User: The target is a chalcone isomerase domain-containing protein from Alteromonadaceae.

Target sequence: MLNFLSFNAGAQVSPVALQAHFDAPALVGKARLKVIFWDIYDASLIAPQGTFEENKPFALELKYLRDFKGKEIASRSVDEMRDLGMNDEVKLAKWYQEMQDIFPNVKEGEMITGVVDAENVSHFYLNETPLGKVHDKEFSIWFFDIWLSEETSEPEMRRQLLGLVK

Starting nanobody, numbered sequentially along the chain: QLQLVETGGGLVKPGGSLRLSCVVSGFTLSDYFMAWVRQAPGKELEWVSDISGPGGKKYYADSVKGRFTISTDNAKNTLYLQMSSLKPEDTAVYYCARLNVISSSGKNYWGQGTQVTVSS

Predicted starting complex, target first:
């Protein structure tokens, strides 16, 4: 296996972890979430050959610019899914529990990566360390739709992630 | 229902000190990203300080670093801003805020503000 070590100067998720899930991972686009004055995280969308397609694998990397509790991330994710139109409160409660079990507290500079594989399983990483997975296609669609849906609460961020504007 | 109420403002001479308090109700303060933001007359909003995360990590604008201290009393559900070595430039309405950290469309909650006036 080729060692990825010495030629990448930045803090990022290892390409080896992404290559376990899909071929030729490459950047599609990136954006920063800003809320008023606060920079919250830098997001990067990664896909095979740098081309995002809804029915193919992809990864979303979030590099946090502040410390957050994992349960805060999980709770807010449920709120965003609900705002997108997910109305099954039984499923949302199940997904909240699964996210609570997977998402750690994060510190400034740490990265959570979510990968959707070819079977629509969501895999999560803290930096290079596996956190767990959610084996539920519906979860994988609704969760990543927080950023990627045309109905997202962050339409400019969506365009940047998809490489549609610079 | 969610409320944030700032108190502790007033008139103070340069070099003086004040402690601002923000009593919150309807939520647990330590679960959220909390901030102090100020607005001087005729100026835009300016970030002052914030506190977040499981360890309560604190951040300060360069203009107040070393003079202001953000803190919490979780038993009283109260956020504080201890201000010392006050300057006329610190004259502003000071707001306490709770922020949505996943997207900007989530509801941010603001107090009504408390006036701080630093004048000889």
């Amino acid at each position: 296996m080729l060692n990825f070590l010495s030629f990448n100067a930045g803090a990022q998720v290892s390409p080896v972890a992404l290559q376990a899930h899909f071929d030729a991972p490459a950047l599609v686009g990136k954006a920063r979430l800003k809320v008023i004055f606060w920079d919250i995280y830098d997001a990067s969308l990664i896909a095979p050959q740098g081309t995002f397609e809804e029915n193919k694998p992809f990864a979303l990397e979030l590099k946090y610019l502040r410390d957050f509790k994992g349960k805060e991330i999980a709770s807010r994710s449920v709120d965003e899914m609900r705002d997108l139109g997910m109305n099954d409160e039984v499923k949302l409660a199940k997904w909240y529990q699964e996210m609570q079990d997977i998402f750690p507290n994060v510190k400034e500079g740490e990265m959570i990566t979510g990968v959707v594989d070819a079977e629509n399983v969501s895999h999560f990483y803290l930096n290079e360390t596996p956190l767990g997975k959610v084996h539920d296609k519906e979860f994988s669609i609704w969760f990543f739709d927080i950023w990627l849906s045309e109905e997202t609460s962050e339409p400019e961020m969506r365009r940047q992630l998809l490489g549609l504007v610079k | 229902q969610l409320q944030l109420v700032e108190t502790g403002g007033g008139l103070v001479k340069p070099g003086g000190s004040l402690r601002l308090s923000c009593v919150v109700s309807g939520f647990t303060l330590s679960d959220y990203f909390m901030a102090w933001v100020r607005q001087a007359p005729g100026k835009e909003l300016e970030w002052v300080s914030d506190i977040s995360g499981p360890g309560g990590k604190k951040y300060y604008a360069d203009s107040v670093k070393g003079r202001f201290t953000i803190s919490t009393d979780n038993a009283k559900n109260t956020l504080y801003l201890q201000m010392s070595s006050l300057k006329p430039e610190d004259t502003a309405v000071y707001y306490c805020a709770r922020l949505n950290v996943i997207s900007s469309s989530g509801k941010n909650y603001w107090g009504q503000g408390t006036q701080v006036t630093v004048s000889s």

Reply: All structures and binding changes here come from a computational model that assesses predicted interfaces, not from measurement.

User: What does Y59D/S104Y do to the nanobody?

Reply: Predicted binding is about unchanged, so the starting design remains the parent. Binder Tyr59 lies against target Arg66 and hydrogen-bonds to Glu108, while binder Ser104 hydrogen-bonds to target Glu154. Their replacements only graze the target. A new backbone hydrogen bond from binder Ser105 to Glu154 may partly compensate.

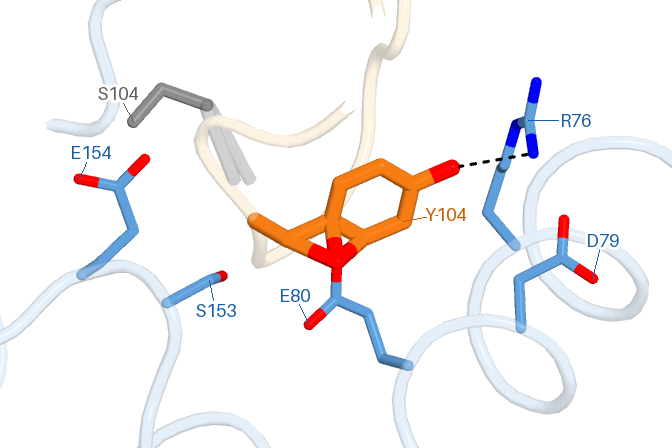
S104Y near target Glu80, Ser153 and Glu154, with the old binder overlaid on the new pose: old side chain gray, new one orange, target residues blue. Dashes in these pictures mark polar contacts in a single prediction; some don't hold up in repeat predictions, and the text doesn't count them.

User: What about P54Q, in CDR2?

Reply: By the model, this mutant is about as likely to bind as the parent, which stays. Gln54 keeps proline's contacts with target Lys69 and Asn105, reaches Asp67 and Phe68, and hydrogen-bonds to Asn105. The extra contacts bring no evident benefit.

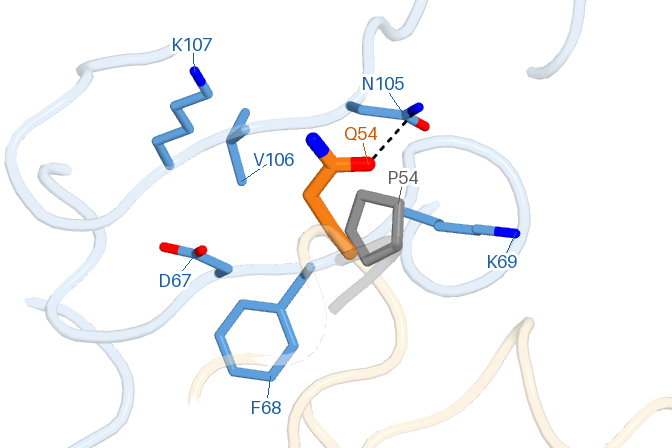
P54Q beside target Asp67, Phe68, Lys69 and Asn105.

User: How does V101I fare in CDR3?

Reply: It is predicted to improve binding and becomes the parent. Valine touches target Phe68 and Glu72; isoleucine also reaches Ile73 and Arg76 on the helix, so its extra carbon probably fills spare room. Binder Ser105 also trades a hydrogen bond to target Ser153 for a backbone one to Glu154.

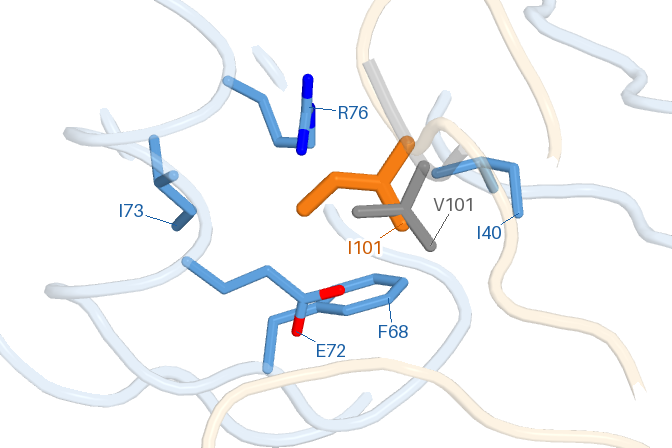
V101I among target Phe68, Glu72, Ile73 and Arg76.

User: And D50W/P54W?

Reply: The pair is predicted to impair binding severely and is dropped. In the parent's CDR2, Asp50 hydrogen-bonds to target Trp38 and forms a salt bridge with Arg66, while Pro54 rests against target Lys69 and Asn105. The mutant has no reliable modelled pose, and this result alone cannot assign blame.

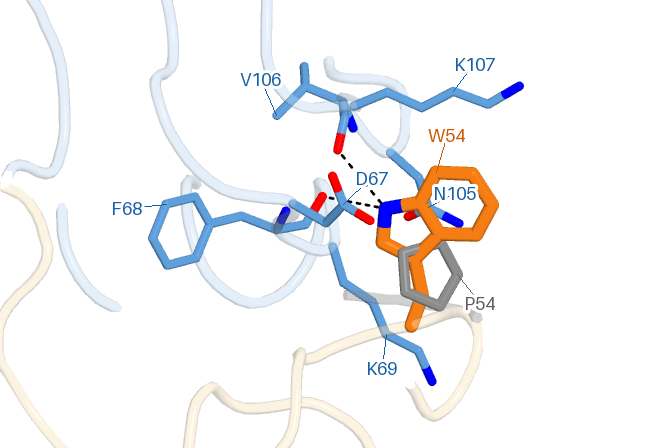
P54W with target Asp67, Lys69 and Asn105.

User: What does D50W do alone?

Reply: This mutant is also far less likely to bind, by the model, so the parent stays. Its placement is again uncertain, but D50W evidently suffices for the loss. Tryptophan removes the charge that pairs with target Arg66 and is probably too bulky beside Trp38.

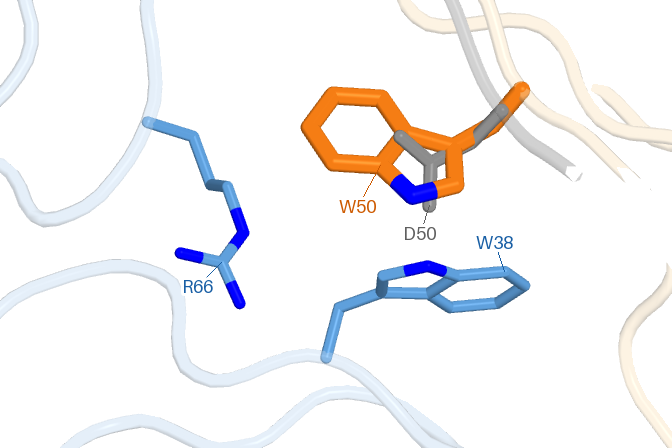
D50W next to target Trp38 and Arg66.

User: What happens with D31L, in CDR1?

Reply: Predicted binding hardly moves, and the parent keeps Asp31. Leucine gives up salt bridges to target Lys69 and Lys71 but lies against both residues. Contact with their hydrocarbon stems may offset the lost charge pairing.

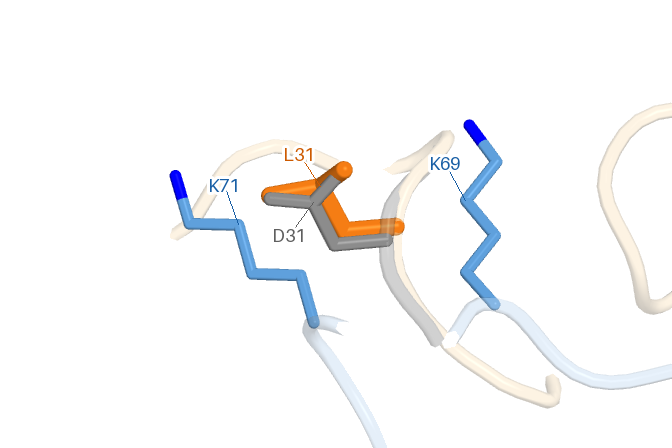
D31L alongside target Lys69 and Lys71.

User: And F33L, in the same loop?

Reply: The substitution is predicted to impair binding and is not kept. Leucine retains contact with target Trp38 and Phe68, and the backbone hydrogen bond to Glu72, but loses Arg66. A flat aromatic ring probably suits this cluster of rings and arginine better than a smaller, branched chain.

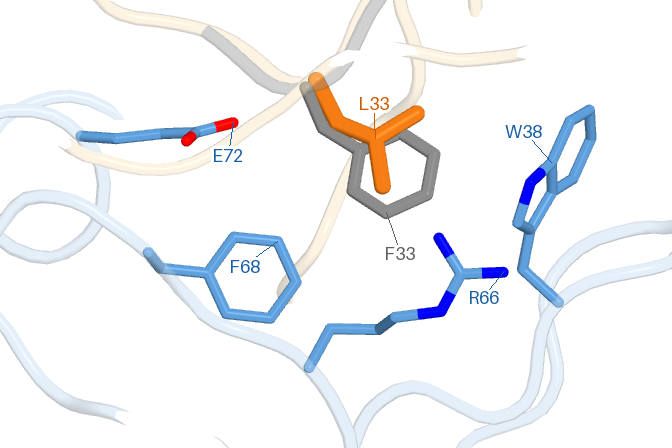
F33L amid target Trp38, Arg66, Phe68 and Glu72.

User: What comes of L99I, in CDR3?

Reply: The model makes this mutant more likely to bind, and it becomes the parent. Leucine touches target Trp38, and isoleucine adds Val35, although binder Ile101 loses contact with target Arg76. Moving the branch point seems to fit these hydrophobic strand residues better without adding bulk.

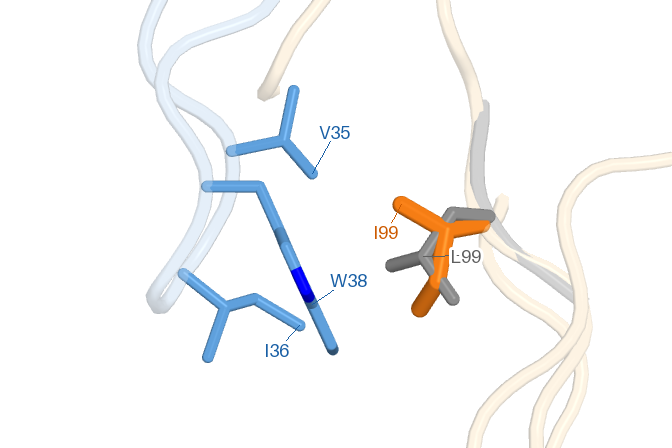
L99I by target Val35, Ile36 and Trp38.

User: How about D50W/I99Y?

Reply: Together they are predicted to impair binding greatly, leaving the parent in place. No dependable pose shows what becomes of Asp50's bonds to target Trp38 and Arg66, or Ile99's contacts with target Val35 and Trp38. Since D50W is damaging alone, tyrosine's own effect is unknown.

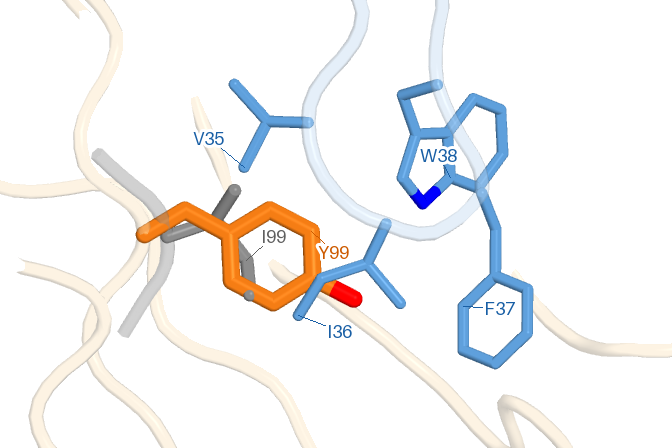
I99Y near target Val35, Phe37 and Trp38.

User: What does S30G do in CDR1?

Reply: It leaves predicted binding much the same, so Ser30 stays. Both residues hydrogen-bond to target Lys69 through the binder's backbone, which plausibly makes the side chain dispensable.

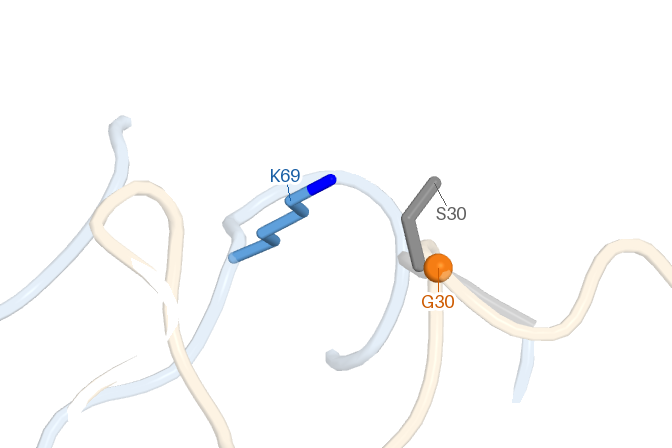
S30G beside target Lys69.

User: And D50P/Y59V?

Reply: By the model, this mutant is much less likely to bind, and it is discarded. Proline cannot reproduce Asp50's bonds to target Trp38 and Arg66, and valine removes the Tyr59 ring that meets target Arg66 and Glu108. The new contacts cannot be placed with confidence. Losing Asp50 is the likelier cause, given the tolerated Y59D/S104Y mutant, but neither substitution is isolated.

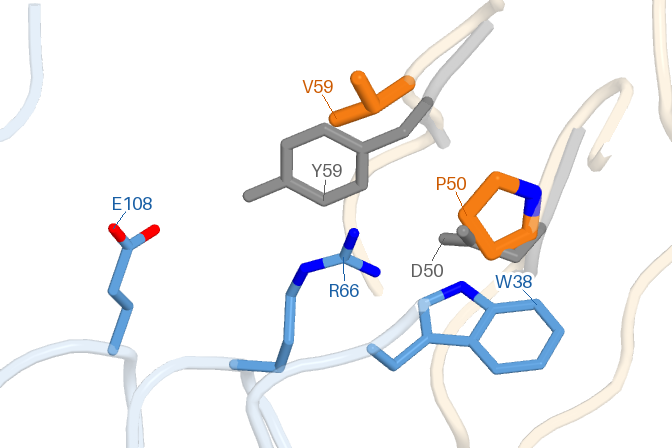
D50P/Y59V overlaid on the parent's pose, with target Trp38, Arg66 and Glu108.

User: What about G106T, in CDR3?

Reply: Threonine here is predicted to improve binding and is carried forward. Glycine only brushes target Glu80, whereas threonine hydrogen-bonds to it. Giving this acidic helix residue a donor probably explains the gain.

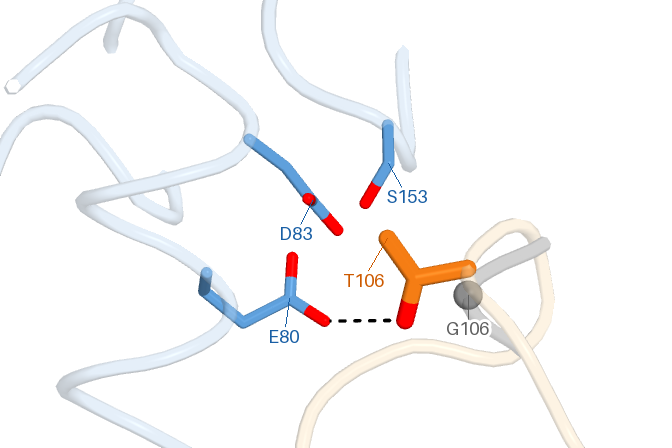
G106T with target Glu80, Asp83 and Ser153.

User: How does S30T compare with that parent?

Reply: No real change in binding is predicted, and the parent stands. The backbone hydrogen bond to target Lys69 persists with threonine, as with serine and glycine, again suggesting that the side chain matters little.

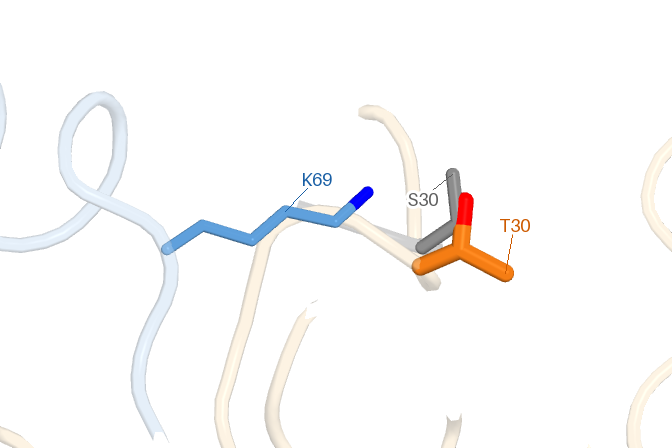
S30T next to target Lys69.

User: What happens with T106R/K107G?

Reply: This mutant is more likely to bind, by the model, and becomes the parent. Where Thr106 hydrogen-bonds to target Glu80, Arg106 forms salt bridges with target Glu80 and Asp83 and lies against Ser153. Binder position 107 has no lasting target contact before or after, and binder Ile102 loses its backbone hydrogen bond to target Tyr41. Charge pairing is a plausible explanation, though Gly107 could contribute by changing the loop's flexibility.

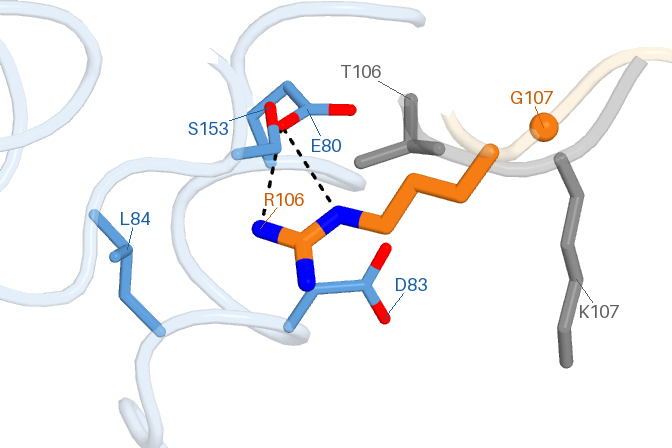
T106R/K107G near target Glu80, Asp83 and Ser153.

User: And I101W?

Reply: It is predicted to impair binding sharply, so Ile101 stays. Tryptophan keeps contact with target Phe68, Glu72 and Ile73 and adds Ile40 and Arg76. However, binder Tyr32 loses its contact with target Glu72 and its hydrogen bond to Ser75, and binder Ser52 loses its bond to the backbone of target Asp67. A space that favors isoleucine over valine seems overfilled by tryptophan, displacing the neighboring loops.

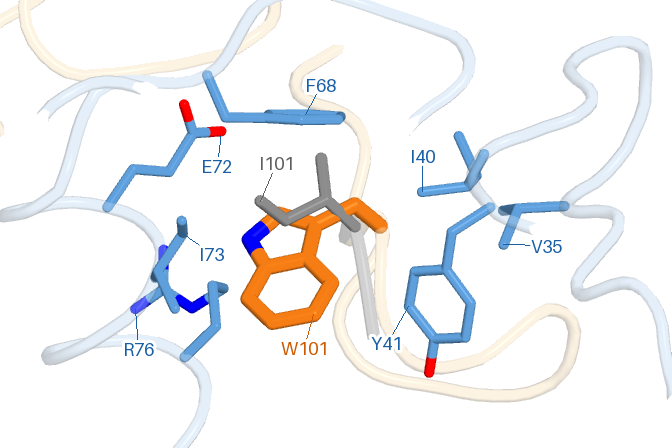
I101W among target Ile40, Phe68, Glu72, Ile73 and Arg76.

User: Which design is best overall, and what does this target want from a binder?

Reply: The best carries L99I/V101I/G106R/K107G. By the model, it is far more likely to bind than the starting nanobody, and its interface is confidently predicted.

Final sequence: QLQLVETGGGLVKPGGSLRLSCVVSGFTLSDYFMAWVRQAPGKELEWVSDISGPGGKKYYADSVKGRFTISTDNAKNTLYLQMSSLKPEDTAVYYCARINIISSSRGNYWGQGTQVTVSS

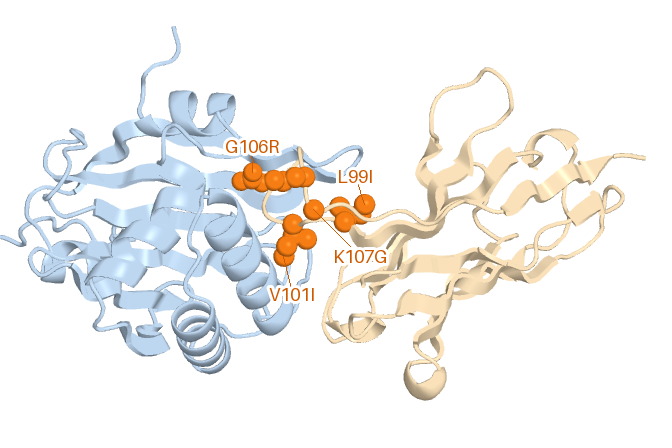
The whole final complex, with the target pale blue, the binder pale orange and side chains that differ from the start as orange spheres.

The predictions favor a closely fitted hydrophobic center: binder Ile99 against target Val35 and Trp38, binder Ile101 against target Phe68 and Ile73, and the binder's aromatic Phe33 among target Trp38, Arg66 and Phe68. Framework Val37, Trp47 and Trp110 cover target Ile36 to Trp38, though no mutant tests them.

They also favor complementary charges, with binder Asp50 meeting target Arg66 and binder Arg106, accompanied by Gly107, meeting target Glu80 and Asp83. Binder positions 30 and 31 tolerate the substitutions tried, and 54 accepts glutamine, without predicted gain. The changes to avoid are replacing Asp50, shrinking Phe33 to leucine and crowding position 101 with tryptophan.